# Editing a nanobody against a putative transcriptional regulator from Caldisphaera

The target, a putative transcriptional regulator from Caldisphaera (possibly one domain of it): MSQDKCELTQNLWEKLAKKWTLAVVYNLGKSNGSGFNELKNNIGNISPSSLVERLTELESMGIIKREVIPNKPPRVLYKLTKKGEELYNILDQLVSWYLKNSEVIIGNKEIA

The starting nanobody, numbered sequentially along the chain: EVQLVESGGGLVQAGGSLRLSCVASGIKFFIGENAWYRQPPGNERDWVATIILGEAFYADSVKGRFTVSRDNAKNTLYLQMNSLEPEDTATYYCWDEVYDIWGQGTLVTVSS

Predicted structure:
Amino acid sequence: MSQDKCELTQNLWEKLAKKWTLAVVYNLGKSNGSGFNELKNNIGNISPSSLVERLTELESMGIIKREVIPNKPPRVLYKLTKKGEELYNILDQLVSWYLKNSEVIIGNKEIA
Amino acid sequence: EVQLVESGGGLVQAGGSLRLSCVASGIKFFIGENAWYRQPPGNERDWVATIILGEAFYADSVKGRFTVSRDNAKNTLYLQMNSLEPEDTATYYCWDEVYDIWGQGTLVTVSS
């Protein structure tokens, strides 16, 4: 790996590994978009300010977008972009891998 | 502390105008949606106007008479109410989606 690619890879990990970032992407992928409070509740234990920061960062990276549904009252939905959907697909595979390994760890029972 | 404080209510003759203000502390208005609601005496709270993504939306009963706006430098949401009618009599509340909080309300009374 070239020095430039190594630095870019490290920057990528630092951005994506921030607490809540991947949870936001994953939950938006599973819900096909959601409102702010719905997303906050689905993630759980995230403060409003933290969620705002993560959404702002993800929007600036082109991973999510905001969409206005012109109801009365109107609604804002946060959705993944095509770039965000690609990331979600990768995350879904990672979650599947983790669950497979968690089942192995949890499945053993103690025998007296 | 996160707080919304409405002001500008009062008694006005039918056909008159008022401008309501809602000052936020501890949050920034332009991150999510912000709205005005009103509660007529003895009735449920009704949606009046919403501002999101720089665009304003209105209930049919106030469209063309009311204007919602936001001043980011003052962190203040406004409701300009023109051509007021006795049916506009209500306590007006400011709402922020991100924190799901309401102000204390400001009373508007429109006399015939």
């Amino acid at each position: 790996m070239s020095q430039d690619k190594c630095e870019l890879t490290q920057n990528l990990w630092e951005k994506l590994a921030k607490k809540w970032t991947l949870a936001v992407v994953y939950n938006l992928g599973k819900s096909n978009g959601s409102g702010f409070n719905e997303l906050k509740n689905n993630i759980g234990n995230i403060s409003p300010s933290s969620l705002v920061e993560r959404l702002t960062e993800l929007e600036s990276m082109g991973i999510i977008k905001r969409e206005v549904i012109p109801n009365k009252p109107p609604r804002v939905l946060y959705k993944l972009t095509k770039k965000g959907e690609e990331l979600y697909n990768i995350l879904d595979q990672l979650v599947s891998w983790y669950l497979k390994n968690s089942e192995v760890i949890i499945g053993n029972k103690e025998i007296a | 502390e996160v707080q919304l404080v409405e002001s500008g209510g009062g008694l006005v003759q039918a056909g008159g105008s008022l401008r309501l203000s809602c000052v936020a502390s501890g949050i920034k208005f332009f991150i999510g949606e912000n709205a005005w609601y009103r509660q007529p005496p003895g009735n449920e709270r009704d949606w009046v106007a919403t501002i999101i993504l720089g665009e304003a939306f209105y209930a049919d009963s106030v469209k063309g008479r009311f204007t919602v706006s936001r001043d980011n430098a003052k962190n203040t949401l406004y409701l300009q109410m023109n051509s007021l009618e006795p049916e506009d009599t209500a306590t007006y509340y400011c709402w922020d989606e991100v924190y799901d909080i309401w102000g204390q309300g400001t009373l508007v009374t429109v006399s015939s």

All structures here are computed, and each edit's effect on binding is a prediction rather than a measurement.

## Round 1: phenylalanine in place of Ile52, leucine in place of Tyr99

Phenylalanine in place of the nanobody's Ile52, together with leucine in place of its Tyr99, is predicted to be very damaging. In the starting design, which serves as the first template, Ile52 in CDR2 rests against the target's Val68, Pro74 and Val76, while Tyr99 in CDR3 lies on the target's Pro48. The variant cannot be placed reliably on the target, so its contacts are unknown. Either edit could be responsible, and neither is kept.

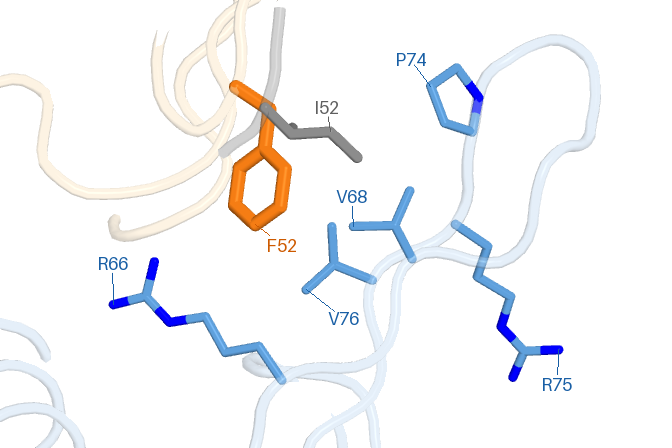
Phenylalanine (orange) in place of Ile52 (gray), with the target's Arg66, Val68, Pro74, Arg75 and Val76 in blue. These views use one predicted model apiece and draw its polar contacts as dashes; the discussion ignores those that don't recur across predictions.

## Round 2: valine in place of Glu33

Valine in place of Glu33, in CDR1, is predicted to be helpful. The glutamate only grazes the target's Pro74, Arg75 and Val76, forming no salt bridge with the arginine. Valine settles against Val76. The likely gain is that a compact hydrocarbon suits this nonpolar neighbour better than a carboxylate, which prefers to stay hydrated. Val33 enters the template.

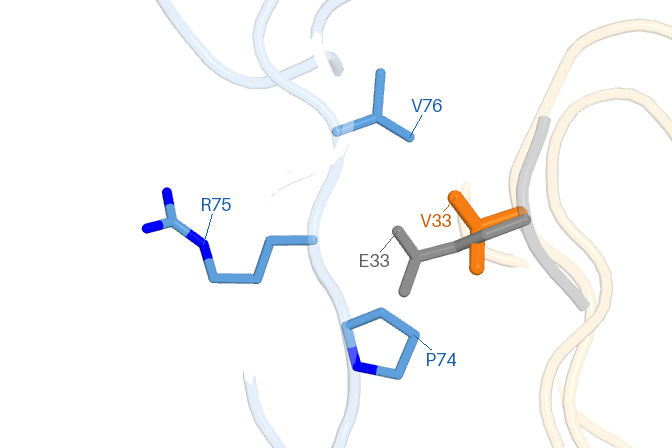
Valine in place of Glu33, beside the target's Pro74, Arg75 and Val76.

## Round 3: serine in place of Val33, tyrosine in place of Asp100

With serine in place of Val33 and tyrosine in place of Asp100, the change is predicted to be harmful. Serine makes no lasting contact where valine met the target's Val76. In CDR3, tyrosine leans on the target's Asn37, which the aspartate hardly reached. Elsewhere, the nanobody's Leu53 gains contact with the target's Val68, and its Val98 loses the target's Val52. Giving up the nonpolar contact at position 33 is a plausible cost, though the tyrosine may share the blame. The template is unchanged.

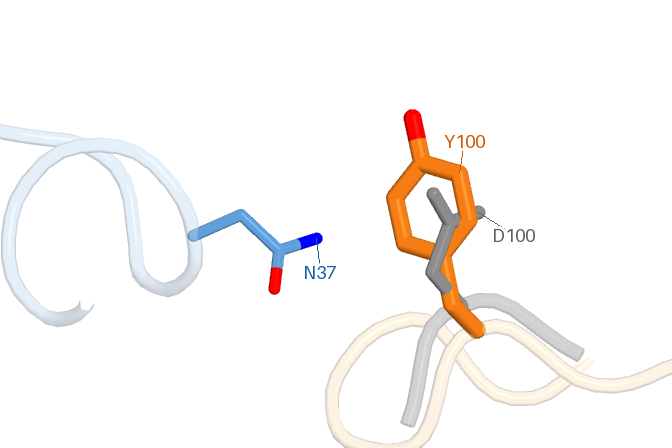
Tyrosine in place of Asp100, with the target's Asn37.

## Round 4: aspartate in place of Leu53, isoleucine in place of Val98

Aspartate in place of Leu53 and isoleucine in place of Val98 are together predicted to be advantageous. In CDR2, leucine simply lies against the target's Arg66, whereas aspartate forms a salt bridge with it. In CDR3, isoleucine meets the same target residues as valine: Phe36, Pro48 and Val52. Charge pairing and fuller coverage of a nonpolar patch are both reasonable explanations, and this round cannot separate them. Both edits join the template.

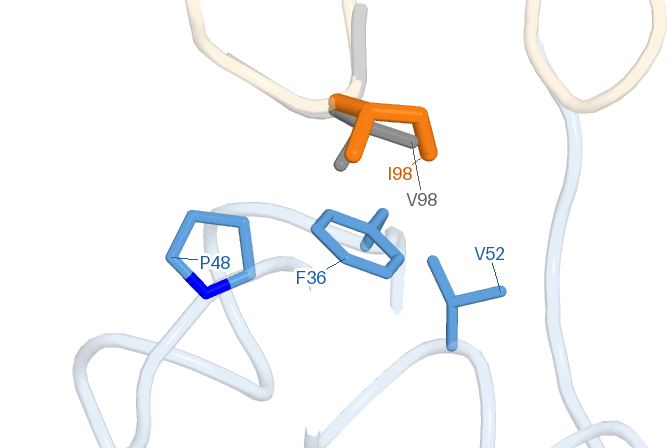
Isoleucine in place of Val98, with the target's Phe36, Pro48 and Val52.

## Round 5: leucine in place of Glu97

Leucine in place of Glu97, in CDR3, is predicted to be severely harmful. The glutamate sits against the target's Phe36 and makes a backbone hydrogen bond to the target's Asn37. Leucine loses both interactions and merely brushes Asn37. Since a backbone bond depends on where the main chain lies, the branched side chain may be shifting the loop. An aromatic neighbour is evidently no guarantee that a more hydrophobic residue will fit. Glu97 stays.

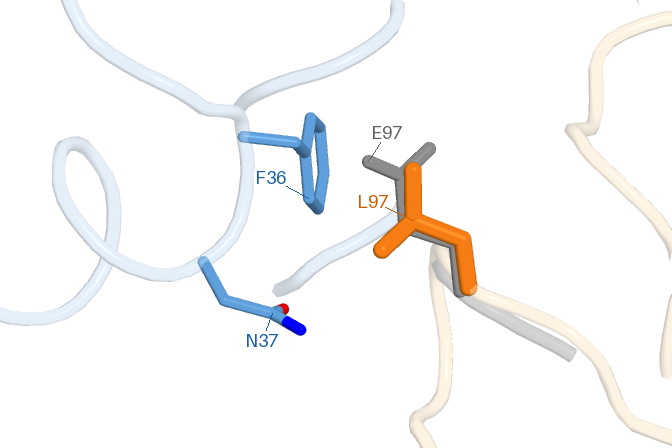
Leucine in place of Glu97, near the target's Phe36 and Asn37.

## Round 6: isoleucine in place of Tyr99

On its own, isoleucine in place of Tyr99 is predicted to be damaging. Tyrosine rests on the target's Pro48, which isoleucine scarcely touches. Aromatic rings often stack well against proline, and the shorter, branched side chain probably lacks the reach and flat face to do so. The template retains tyrosine.

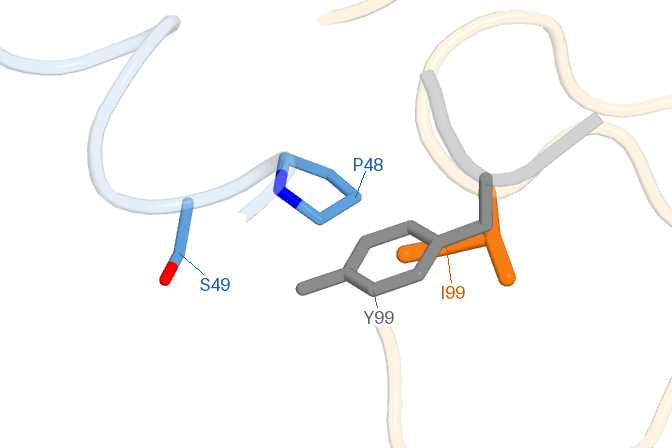
Isoleucine in place of Tyr99, with the target's Pro48 and Ser49.

## Round 7: tyrosine in place of Ile52

Tyrosine in place of the nanobody's Ile52 is predicted to be harmful. The ring keeps contact with the target's Val68 and Val76 and extends to its Arg66, where it also forms a hydrogen bond, but it leaves Pro74. The added bond apparently does not repay the altered fit. Together with the phenylalanine variant of round 1, this suggests that the site prefers a compact aliphatic group to a ring. Ile52 remains.

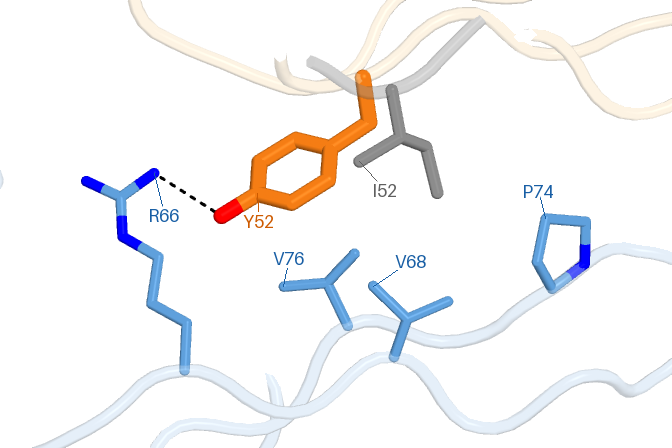
Tyrosine in place of Ile52, among the target's Arg66, Val68, Pro74 and Val76.

## Round 8: aspartate in place of Phe57

For aspartate in place of Phe57, in CDR2, the effect is predicted to be highly damaging. The phenyl ring lies on Pro74 in a loop of the target, and without it no dependable binding arrangement emerges. A short, charged side chain is presumably a poor cover for the proline's nonpolar surface. The edit is dropped.

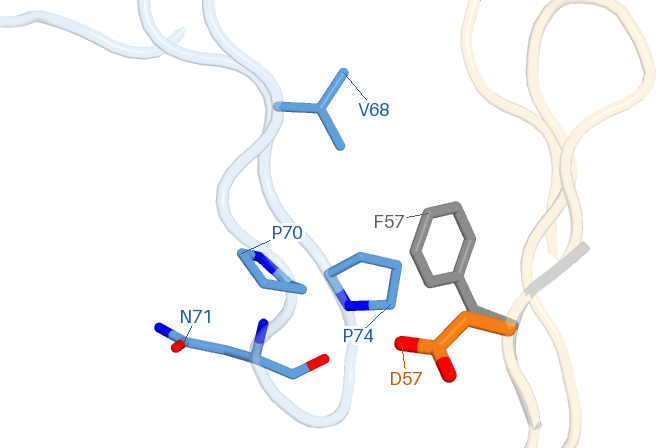
Aspartate in place of Phe57, with the variant superimposed on the template's pose beside the target's Val68, Pro70, Asn71 and Pro74.

## Round 9: leucine in place of Ile98, histidine in place of Asp100

Combining leucine in place of Ile98 with histidine in place of Asp100 is predicted to be very harmful. Isoleucine spans the target's Phe36, Pro48 and Val52, but leucine holds only Phe36. Histidine gains a hydrogen bond to the target's Asn37, while the nanobody's Glu97 loses its backbone bond to that residue and Tyr99 comes off Pro48. These losses suggest that CDR3 as a whole sits differently, although either edit could cause that. Neither is carried forward.

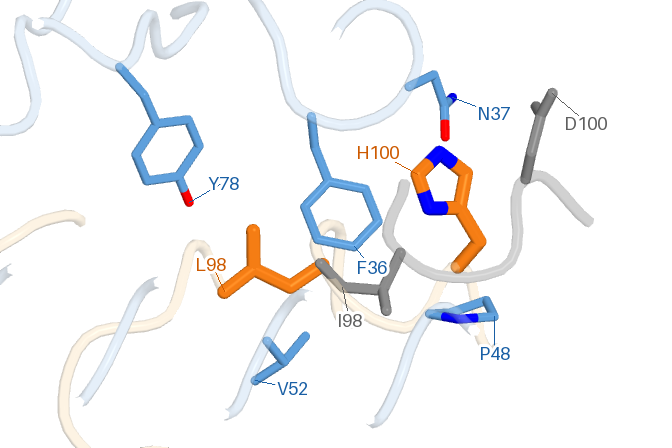
Leucine in place of Ile98 and histidine in place of Asp100, with the target's Phe36, Asn37, Pro48, Val52 and Tyr78.

## Round 10: isoleucine in place of Glu97, phenylalanine in place of Tyr99

Isoleucine in place of Glu97, paired with phenylalanine in place of Tyr99, is predicted to be severely damaging. The original residues engage the target's Phe36, Asn37 and Pro48, but the variant's position is too uncertain for new contacts to be read. Round 5 makes the branched hydrocarbon at position 97 a suspect, without clearing the loss of the tyrosine hydroxyl. The template stands.

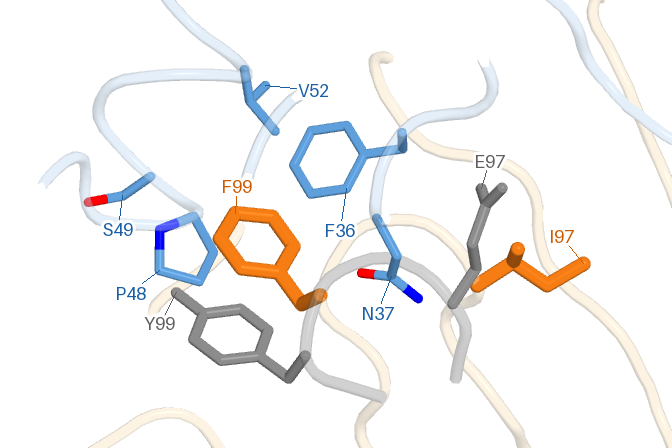
Isoleucine in place of Glu97 and phenylalanine in place of Tyr99, with the target's Phe36, Asn37, Pro48, Ser49 and Val52.

## Round 11: tyrosine in place of Thr50, tryptophan in place of Phe57

Two CDR2 edits, tyrosine in place of Thr50 and tryptophan in place of Phe57, are jointly predicted to be very harmful. Both original side chains touch the target's Pro74, and both replacements are larger. Crowding around the proline is a possible cause, but the variant yields no trustworthy complex in which to check it. Both edits are discarded.

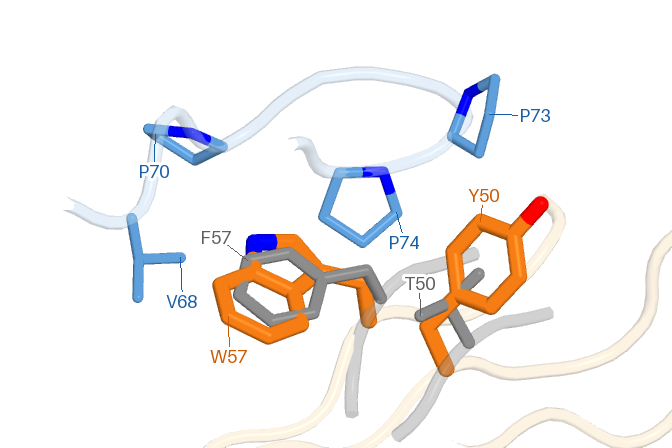
Tyrosine in place of Thr50 and tryptophan in place of Phe57, with the target's Val68, Pro70, Pro73 and Pro74.

## Round 12: isoleucine in place of Phe57, phenylalanine in place of Tyr99

A variant with isoleucine in place of Phe57 and phenylalanine in place of Tyr99 carries a change that is predicted to be highly damaging. Yet position 57 still meets the target's Pro74, and position 99 still meets its Pro48. The contacts do not explain the result. The ring at 57 or the hydroxyl at 99 may matter in subtler ways, and the template keeps both.

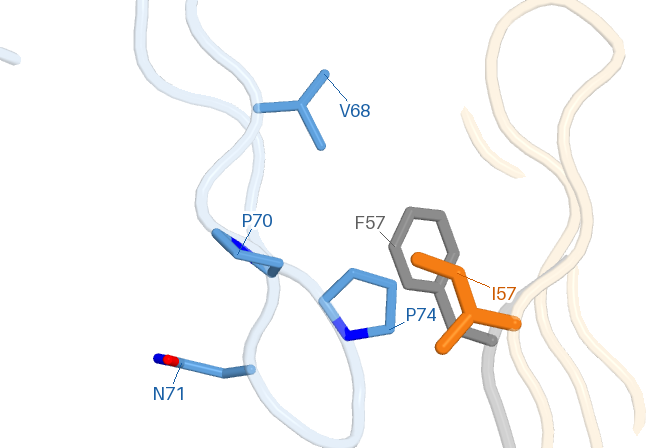
Isoleucine in place of Phe57, with the target's Val68, Pro70, Asn71 and Pro74.

## Round 13: serine in place of Asp100

Serine in place of Asp100 is predicted to be harmless, with no clear gain. It forms a hydrogen bond to the target's Asn37, which aspartate only skims. Such a bond may do little more than replace one made with water. The template keeps Asp100.

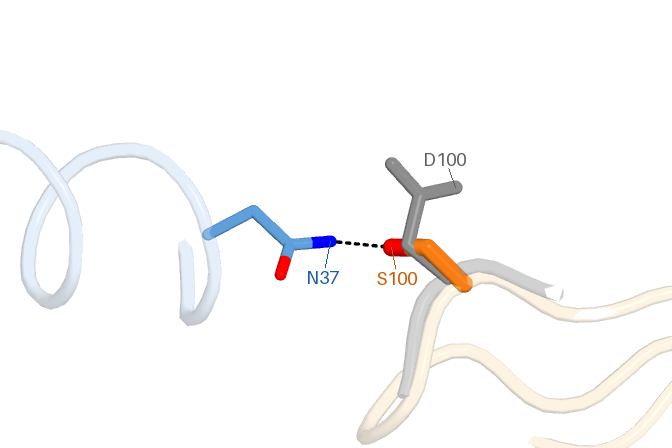
Serine in place of Asp100, next to the target's Asn37.

## Round 14: leucine in place of Phe29, glycine in place of Phe30

Leucine in place of Phe29 along with glycine in place of Phe30 is predicted to be helpful. Neither CDR1 position touches the target consistently, before or after, so direct contacts cannot account for this. Removing bulky rings and adding a flexible glycine might let the loop settle more favorably, but that is conjecture. Both edits pass into the template.

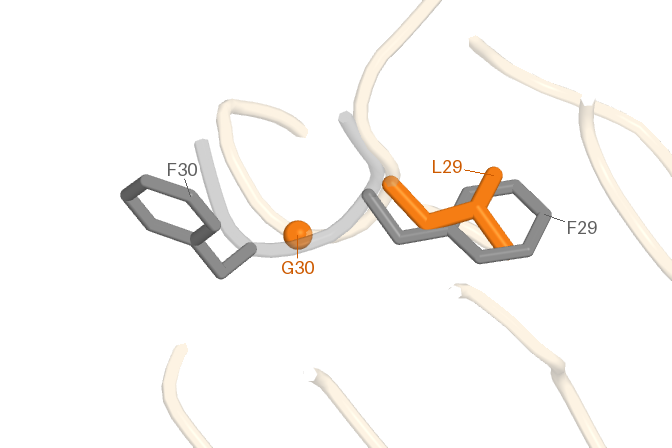
Leucine in place of Phe29 and glycine in place of Phe30, with no target residue near enough to be drawn.

## Round 15: leucine in place of Glu97, methionine in place of Ile98

Leucine in place of Glu97, this time with methionine in place of Ile98, is predicted to be severely harmful. Methionine preserves isoleucine's contacts with the target's Phe36 and Val52, and the nanobody's Tyr99 picks up the target's Ser49. Leucine again gives up Phe36 and the backbone bond to Asn37. It did comparable harm alone in round 5, so it is probably enough to explain the outcome, leaving methionine's effect unknown. Neither edit is adopted.

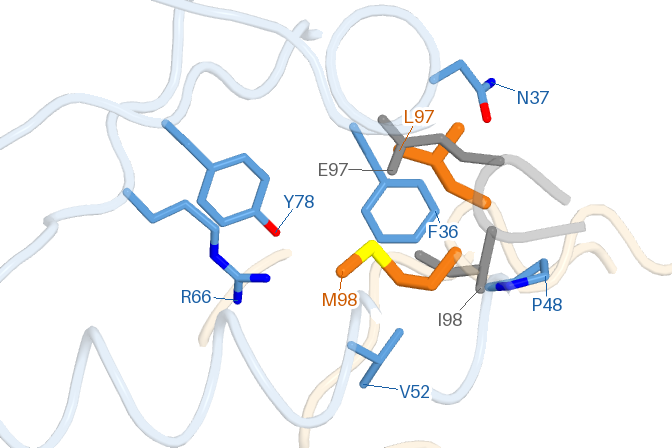
Leucine in place of Glu97 and methionine in place of Ile98, with target residues including Phe36, Asn37, Pro48 and Val52.

## Round 16: serine in place of Glu97

Serine in place of Glu97 is predicted to be damaging, though less so than leucine. The backbone hydrogen bond to the target's Asn37 survives, but contact with its Phe36 is lost. This graded response suggests that a small polar residue preserves the main chain's position, while glutamate's longer side chain contributes something further. Glu97 is retained.

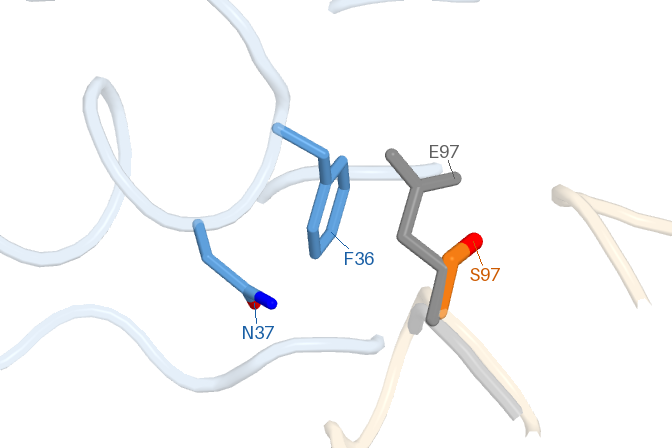
Serine in place of Glu97, with the target's Phe36 and Asn37.

## Round 17: isoleucine in place of Phe57, phenylalanine in place of Asp100

Taken together, isoleucine in place of Phe57 and phenylalanine in place of Asp100 are predicted to be harmful. In the current template, Phe57 covers the target's Val68, Pro70 and Pro74, of which isoleucine reaches only Pro74. The new ring at position 100 lies against the target's Asn37, and the nanobody's Glu97 loses its backbone bond there, as in the histidine variant of round 9. Either loss could contribute, and the template is left as it was.

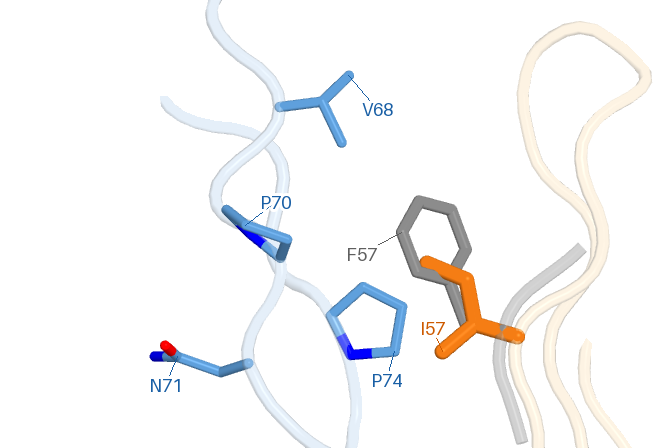
Isoleucine in place of Phe57, beside the target's Val68, Pro70, Asn71 and Pro74.

## Round 18: aspartate in place of Lys28, leucine in place of Val33

Aspartate in place of Lys28 with leucine in place of Val33 is predicted to be tolerated, leaving binding about the same. Position 28, in CDR1, has no persistent target contact with either charge. Leucine keeps the target's Val76 and adds Pro74, but the nanobody's Ile52 loses that proline and its Glu97 slips off the target's Phe36. Gains and losses may roughly cancel. The edits are not carried forward.

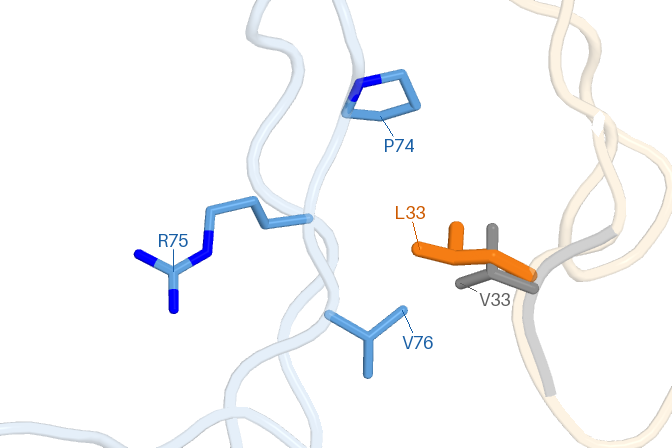
Leucine in place of Val33, with the target's Pro74, Arg75 and Val76.

## What the target asks of a binder

The best design overall is the template from round 14, carrying Leu29, Gly30, Val33, Asp53 and Ile98. It is predicted to bind far better than the start, and its interface is modelled with confidence.

Its sequence: EVQLVESGGGLVQAGGSLRLSCVASGIKLGIGVNAWYRQPPGNERDWVATIIDGEAFYADSVKGRFTVSRDNAKNTLYLQMNSLEPEDTATYYCWDEIYDIWGQGTLVTVSS

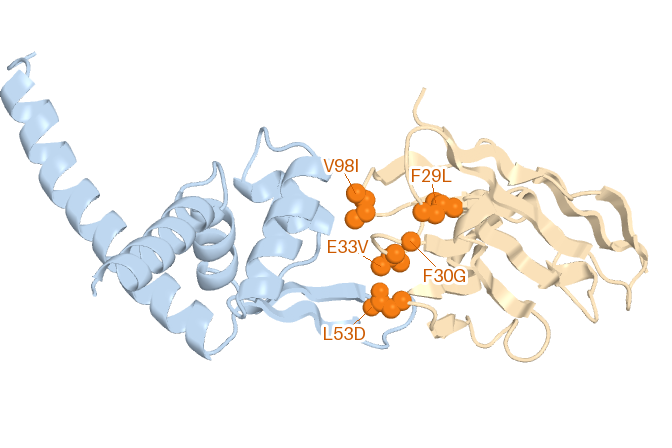
The whole final complex, with the target in pale blue, the nanobody in pale orange and side chains that differ from the start as orange spheres.

On the target's strand and loop surface, formed by Val68, Pro70, Pro74 and Val76, the predictions favor nonpolar side chains of the appropriate size: valine or perhaps leucine at nanobody position 33, isoleucine at 52 and phenylalanine at 57. Thr50 adjoins Pro74, and the framework's Trp47, never varied, lies along the target's Lys72, Pro73 and Pro74. Acidic residues complement the nearby positive charges, with the nanobody's Asp53 pairing with Arg66 and its Asp60 with Lys72. The nanobody's Lys63 also lies near Lys72, a possible repulsion that remains untested.

On the target's helical surface, the predictions favor Glu97 against Phe36 with its backbone bond to Asn37, Ile98 against Phe36 and Val52, and Tyr99 on Pro48. The nanobody's Ile31 also rests on Val52. Position 100 accepts aspartate or serine, and the smaller pair Leu29 and Gly30 is favored despite lying outside the contact surface.

The predictions argue against a ring at nanobody position 52, a charge at 57, branched hydrocarbons or serine at 97, and isoleucine at 99. Polar residues at 33, added bulk at 50 and 57, and rings at 100 also look unfavorable, though that evidence comes largely from paired edits. Throughout, the predictions favor preserving a close nonpolar fit over trading it for an extra hydrogen bond.